# Fitting a minibinder to prefoldin subunit beta

How does a small protein grip a surface that is part helix and part strand, part charged and part oily? This site on prefoldin subunit beta, from TACK group archaea, mixes acidic and hydrophobic side chains with exposed backbone. Any polar group that a binder takes away from water needs a new partner.

The target sequence: MSAGGEELPPSIRQQVARFQQLQQTLNAILVEKQRLEAELMEIRDALEELQKSSDDAVVYKAVGPVLVQTTKQKLVEELSERKELTETRLKLLEKQEQRTREQLDSLQKELRQALSSQGAG

The starting minibinder, 71 residues long: ASARILKIRPNTAIIISDERVDPEEILQDFLQWLSSSSSIDDDSYRRLRERFRRFARSGSGTVVFVPFDLA

This is the structural model for those sequences.
Amino acid sequence: MSAGGEELPPSIRQQVARFQQLQQTLNAILVEKQRLEAELMEIRDALEELQKSSDDAVVYKAVGPVLVQTTKQKLVEELSERKELTETRLKLLEKQEQRTREQLDSLQKELRQALSSQGAG
Amino acid sequence: ASARILKIRPNTAIIISDERVDPEEILQDFLQWLSSSSSIDDDSYRRLRERFRRFARSGSGTVVFVPFDLA
């Protein structure tokens, strides 16, 4: 440990910690966004396959521990609703991603300015 | 196996089949699909198979199964 205090001032250390926290938040948003995009693609594929099937096709839906027989018409309606909900959640995440990226950019500029003032002064 | 099985994450599967296919065959195909897409021990597999058989014999309805991972 050198004499002279190699540690950053408390205010700069707090800004670095916040920058790291925002990066973690962004990573979490991107992971969830990827999951919703994959779910949306799978819903679209399922709707396409249902459209190809006859109206008399036997359809089952398995959700977690539950299996139930249903109809093409009921499942198309349910999946269409799930599609819309997933699209809405994805749009919200896109807005959150943009806001988080702007906060990271702004904080990076503040840190650069603070470090320049630290070094000059 | 004539059934089309489509995963919708996190926990949903859609099974589409011609109405002329025996429900027991459809459910056997689904069980095979489950075992190939997730890690299922022998006891869990047997319990699911027995529940599928009871479901197929009873006709349509709601059946509770051992949870599976579709991820």

Nothing here is measured; every structure and outcome is a computed prediction. Each variant is compared with the parent, meaning the best design so far.

## D18Y

Is binding preserved, improved or reduced by D18Y? It is predicted to be greatly reduced. The binder's D18 sits in a loop with no steady target contact, yet the tyrosine variant cannot be placed reliably. The contacts do not explain why.

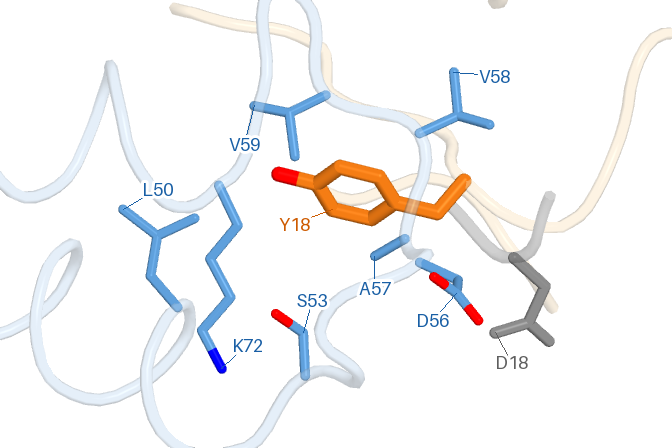
D18Y laid onto the parent's pose, with the old side chain gray, the new one orange and target residues, including D56, A57 and V58, blue. In every panel, a dashed line is a polar contact in that particular model; the text follows the consensus of the predictions, so the two can differ.

## P10R

Does P10R make the binder stick better? No, predicted binding is far worse. The binder's loop residue P10 only grazes the target's E39 and R82, and with arginine no convincing complex emerges. Proline restricts the backbone, so its value may lie in shaping the loop.

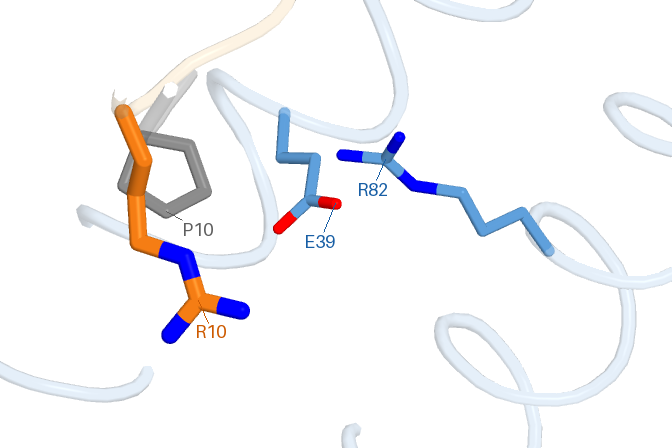
P10R with the target's E39 and R82.

## E19D

What's the verdict on E19D? Unfavorable, with much weaker predicted binding. The binder's E19, in a loop, rests against the target's D56 despite their like charges. Aspartate keeps the charge on a chain one carbon shorter, and the binder's placement becomes uncertain. Perhaps glutamate's length lets it touch while holding its charge farther away.

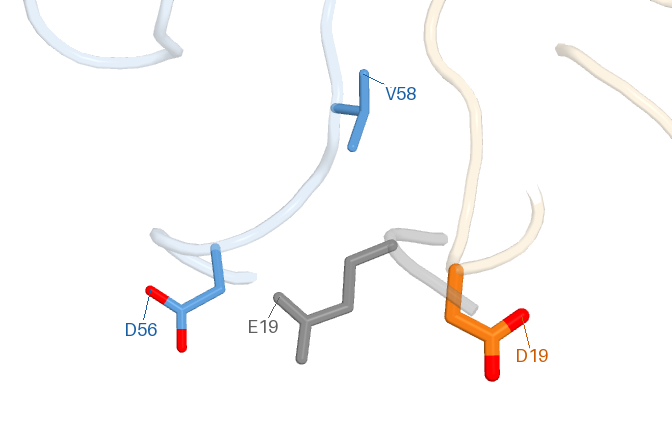
E19D with the target's D56 and V58.

## L6R + F65H

Is L6R + F65H a help, a hindrance or neither? A hindrance, by prediction. In the binder's first strand, L6 lies against the target's A46 and E49; arginine gains a salt bridge to E49 but leaves A46. The binder's I8 also loses much of its packing.

In the binder's tail loop, F65 covers the target's P65, V66 and L67 and makes a backbone hydrogen bond to that proline, which histidine merely brushes. Either edit could be responsible.

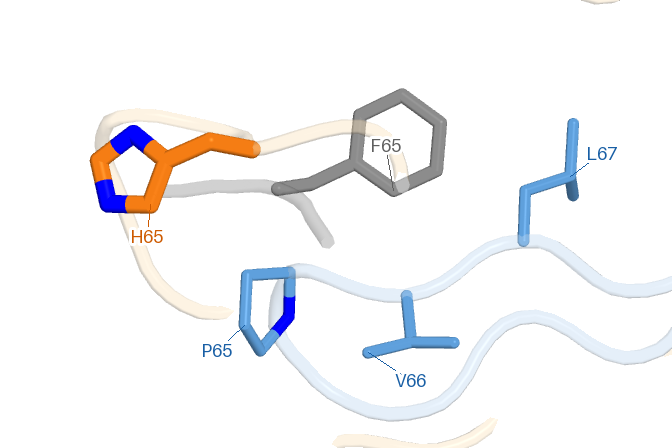
F65H with the target's P65, V66 and L67.

## R9Y

What should we expect from R9Y? Greatly diminished binding is predicted. From the loop between the binder's strands, R9 lies along the target's A38, E39 and E42, forms a salt bridge with E42, and makes hydrogen bonds involving backbone with E42 and R82. The tyrosine variant has no dependable placement, plausibly because a neutral ring cannot complement this acidic patch.

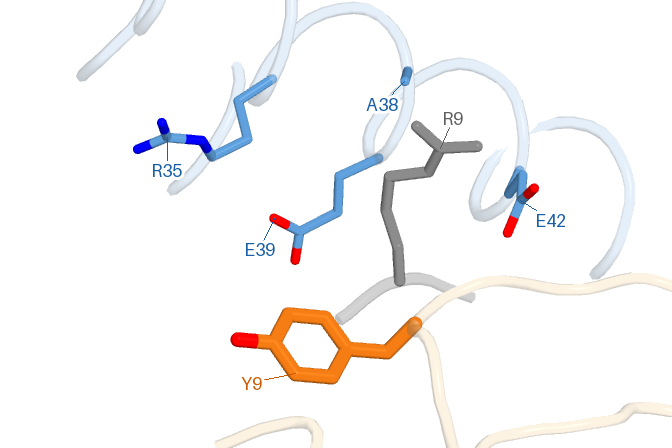
R9Y with the target's R35, A38, E39 and E42.

## V64E + F65L

Is V64E + F65L deleterious? No, it is predicted to be advantageous, and this variant becomes the parent. In the binder's tail, L65 keeps phenylalanine's backbone bond to the target's P65 and its packing against P65, V66 and L67, so those contacts need no aromatic ring. Binder position 64 only skims the target's P65, as either valine or glutamate.

Elsewhere, the binder's K7 now meets the target's E42, while its R9 and P67 ease off the target's E39 and P65, respectively. Neither edit can take the credit alone.

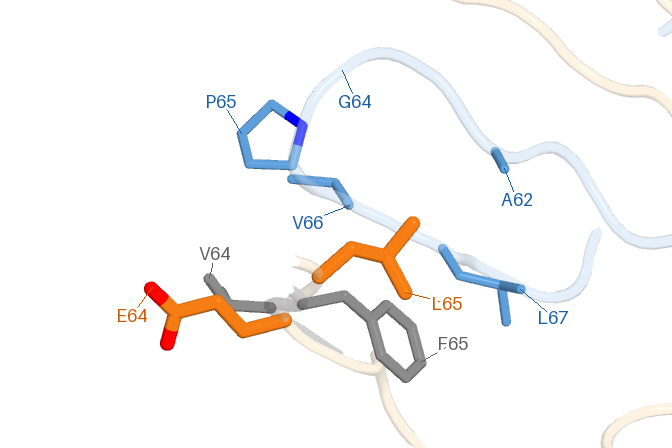
V64E + F65L with the target's A62, G64, P65, V66 and L67.

## F55A

Does binding hold, rise or fall with F55A? It falls steeply in the prediction. F55, in the binder's second helix, presses against the target's Y60, whereas alanine makes no lasting contact. Removing the ring probably leaves a gap in the hydrophobic cover over the target's strand.

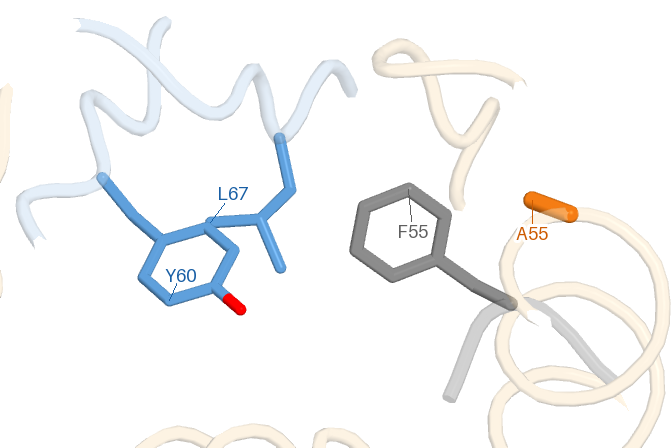
F55A with the target's Y60 and L67.

## R9F

Would you expect R9F to tighten the grip? No, it makes modelled binding much worse. The binder's R9 has a salt bridge to the target's E42 and backbone hydrogen bonding with E42 and R82. With phenylalanine, no trustworthy arrangement appears. As with tyrosine, bulk seems a poor substitute for positive charge.

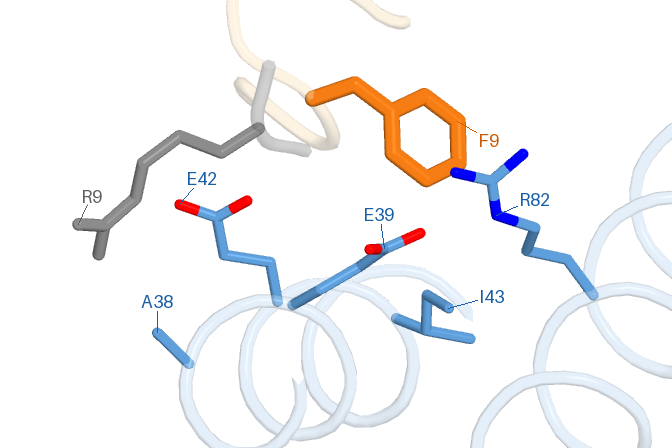
R9F with the target's A38, E39, E42, I43 and R82.

## L65Y

What's the verdict on L65Y? Indifferent: predicted binding hardly changes, and the parent keeps leucine. Tyrosine still touches the target's P65 but gives up the backbone bond and the packing against V66 and L67. Meanwhile the binder's I26 and L27 gain contact with the target's V58 and Y60, respectively, which may compensate.

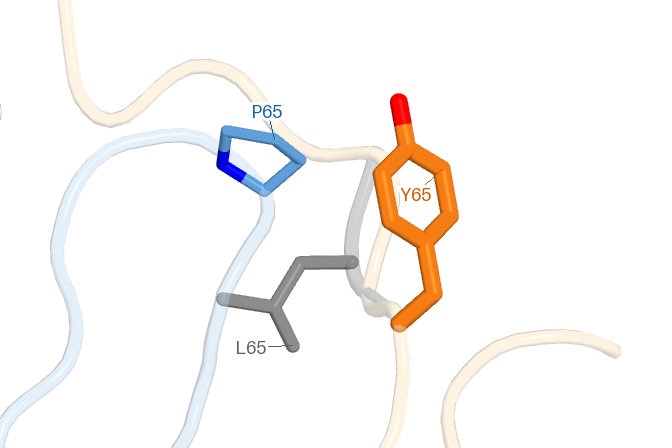
L65Y with the target's P65, the parent laid onto the variant's pose.

## N11L

Does N11L help, hinder or do neither? It is a major hindrance to predicted binding. In the binder's second strand, N11 touches the target's G64 and bonds to it backbone to backbone, and leucine does both too. The binder's K7 and F68 lose contacts, but they also do so in the neutral L65Y variant, so the contacts leave this drop unexplained.

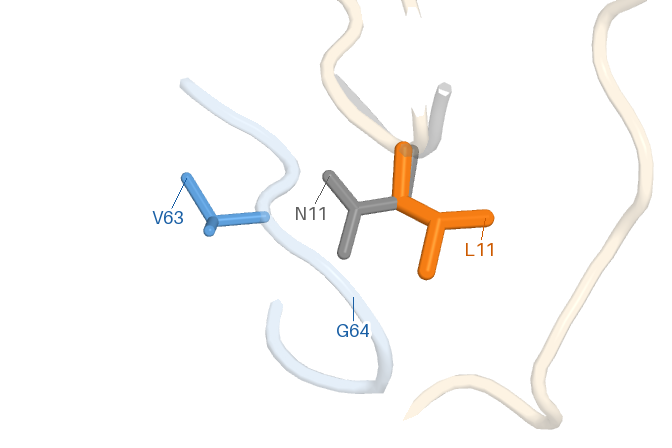
N11L with the target's V63 and G64.

## I8A

What is the expected outcome of I8A? Severely diminished binding, according to the prediction. From the binder's first strand, I8 nestles among E42, I43, A46 and L79 on the target's helices. The alanine variant finds no clear seat, probably because a methyl group cannot fill this largely hydrophobic hollow.

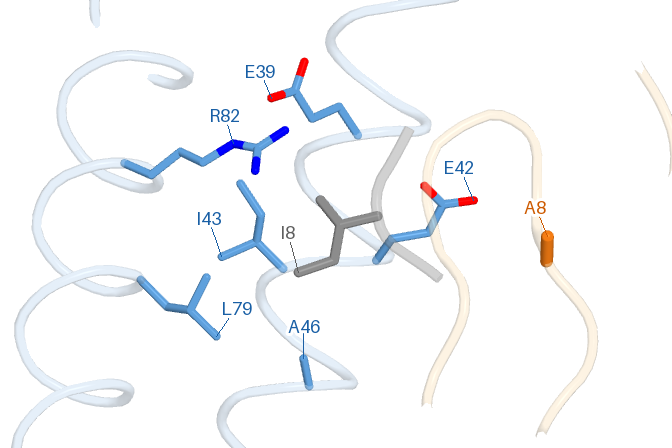
I8A laid onto the parent's pose, with target residues including E42, I43, A46 and L79.

## I8L + A13V

Does I8L + A13V harm binding? Yes, it is predicted to be deleterious. The binder's L8 keeps isoleucine's contacts with the target's E42, I43 and A46 but misses L79. In the binder's second strand, V13 retains alanine's backbone bond to the target's A62. This variant alone cannot tell us which edit carries the cost.

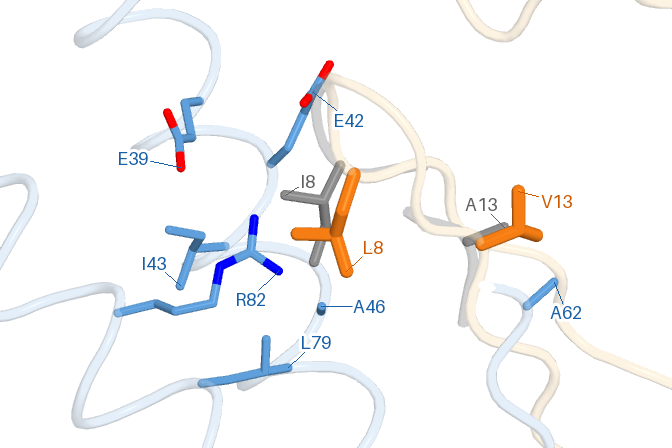
I8L + A13V with target residues including E42, I43, A46, A62 and L79.

## R9G

Is binding preserved, improved or reduced after R9G? Reduced, and heavily, in the computed result. Glycine keeps a backbone hydrogen bond to the target's E42 but has no side chain for arginine's salt bridge or packing. The binder's I8 also slips off the target's E42 and I43, suggesting that arginine helps seat its neighbor.

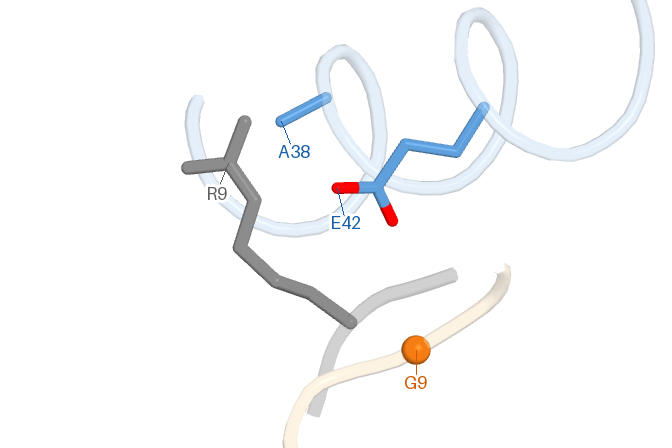
R9G with the target's A38 and E42.

## A13Y + V63T

In your view, does A13Y + V63T make the binder hold on better? No, binding is predicted to be far worse. The binder's A13 pairs with the backbone of the target's A62, while its tail residue V63 pairs with and leans against the target's L67. The variant cannot be positioned with confidence. Tyrosine may crowd the strand pairing, or threonine's hydroxyl may suit the oily contact poorly; the two effects are not separated.

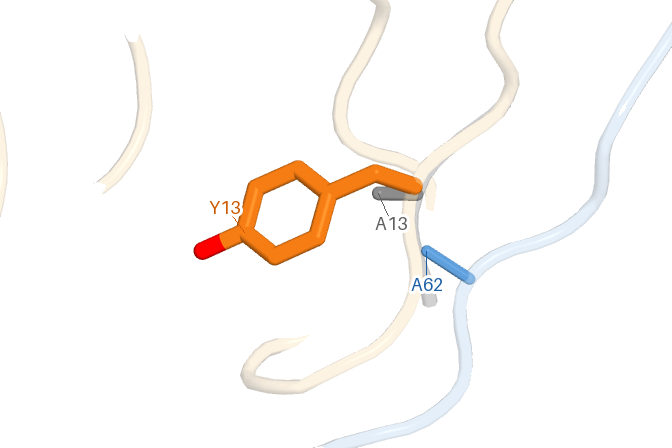
A13Y with the target's A62.

## P67M

How would you judge P67M? Unfavorable: modelled binding is far weaker. In the parent, the binder's tail residue P67 has no consistent target contact. Methionine reaches the target's V66, but the binder's L65 comes off the target's L67. Proline's stiffness may organize the tail, and be worth more than an added contact.

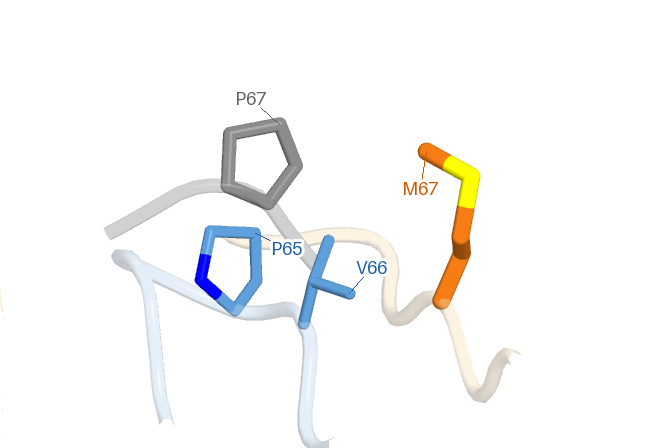
P67M with the target's P65 and V66, the parent laid onto the variant's pose.

## R9V + L65P

Would you call R9V + L65P a help, a hindrance or neither? A severe hindrance, the prediction says. No well-defined complex results. Valine cannot reproduce arginine's salt bridge to the target's E42, and proline, rigid and lacking an amide hydrogen, may disturb the tail where leucine lies along the target's P65, V66 and L67. The blame cannot be divided.

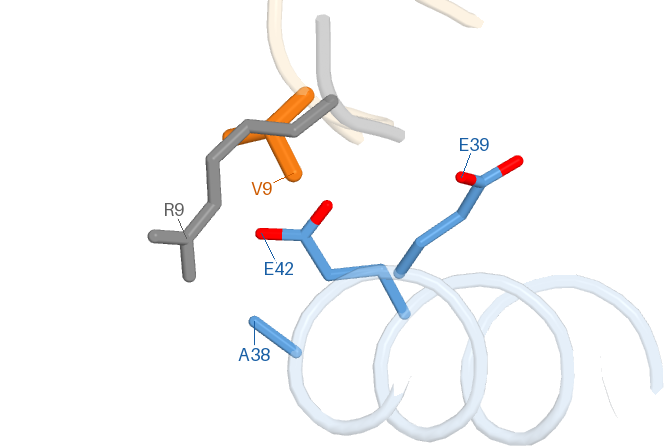
R9V with the target's A38, E39 and E42.

## N11S + F30Y

What is likely to follow from N11S + F30Y? Much poorer predicted binding. The binder's S11 keeps the backbone bond to the target's G64 but loses asparagine's packing there. In the binder's first helix, F30 touches the target's A62 and L67, whereas tyrosine retains only A62. Both the smaller serine and a hydroxyl in nonpolar surroundings are possible causes.

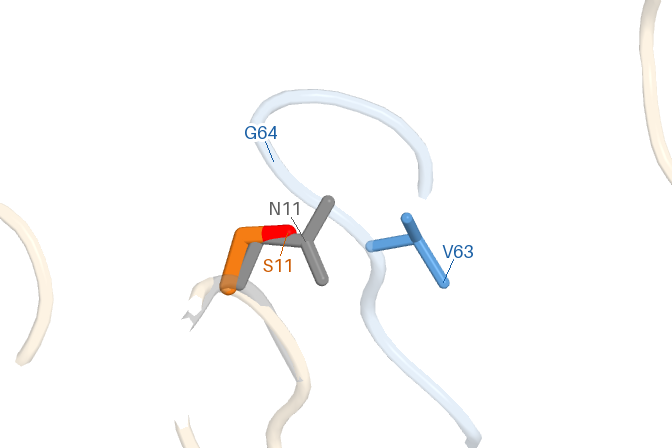
N11S with the target's V63 and G64.

## K7Y + R9Y

Is K7Y + R9Y damaging? Yes, it is computed to be strongly deleterious. K7, in the binder's first strand, rests on the target's E42, the same glutamate that forms the salt bridge with the binder's R9. With both tyrosines, the binding mode is unresolved. Lost positive charge is a plausible cause, though R9Y alone is so costly in the starting design that we learn little about K7Y.

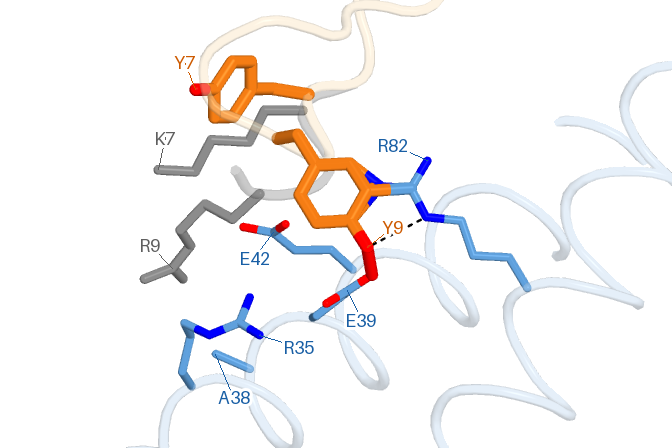
K7Y + R9Y with the target's R35, A38, E39, E42 and R82.

## I8L

Is binding preserved, improved or reduced by I8L alone? It is predicted to improve, and this variant becomes the parent. Leucine keeps contact with the target's E42, I43 and A46 and gives up L79. The binder's I14 takes over that contact while leaving the target's K61, so the two side chains may share the helical surface more comfortably.

The comparison also points to A13V as the liability in I8L + A13V, perhaps because a branched side chain crowds the paired strands.

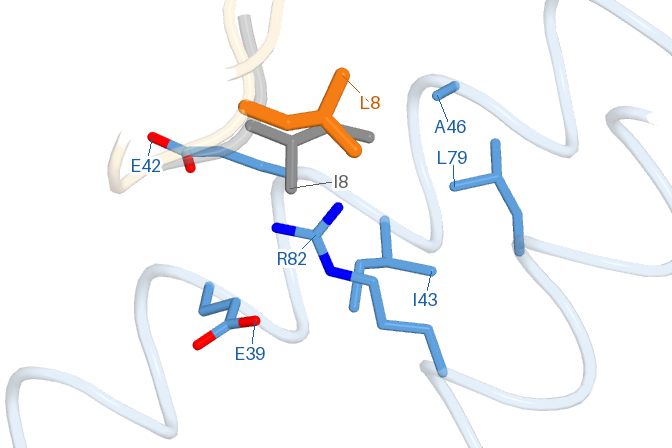
I8L with the target's E39, E42, I43, A46, L79 and R82.

## I8L + V64E + F65L

The best design carries these three edits, and its predicted binding is far better than that of the starting design.

Its sequence: ASARILKLRPNTAIIISDERVDPEEILQDFLQWLSSSSSIDDDSYRRLRERFRRFARSGSGTVELVPFDLA

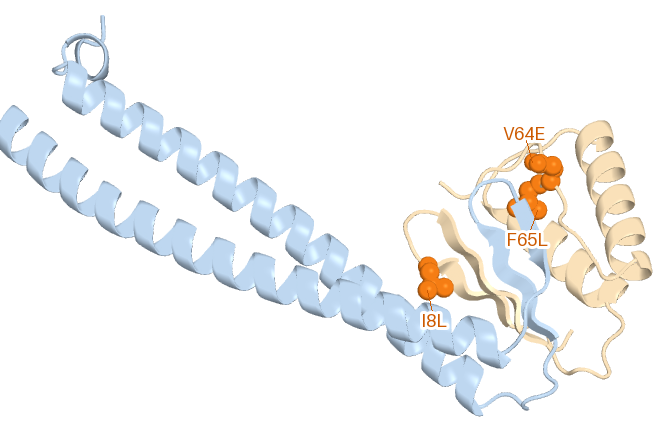
The whole final complex, with the target pale blue, the binder pale orange and the side chains that differ from the start as orange spheres.

So what does this target want from a binder? The predictions favor a strand that pairs with its own: binder N11, A13, I15 and S17 bond to the backbone of target G64, A62, Y60 and V58, respectively. Side chains still matter here, with asparagine preferred at binder position 11 and small alanine at 13.

Against the target's helices, they favor a substantial aliphatic side chain at binder position 8, leucine ahead of isoleucine, and arginine at 9 to pair with the target's E42. The binder's R4, L6, I14 and I16 extend this face, though none is tested alone.

Over the target's Y60 and L67, they favor hydrophobic cover, most clearly from the binder's F55, with its F30 alongside. Binder position 65 accepts leucine or tyrosine about equally, and the benefit of leucine over phenylalanine is seen only together with glutamate at 64.

The predictions argue against removing the charge at binder position 9, or shrinking 8 or 55 to alanine. They also favor keeping the binder's loop residues P10, D18, E19 and P67, where the replacements tried are very costly even though the original side chains have modest target contact or none.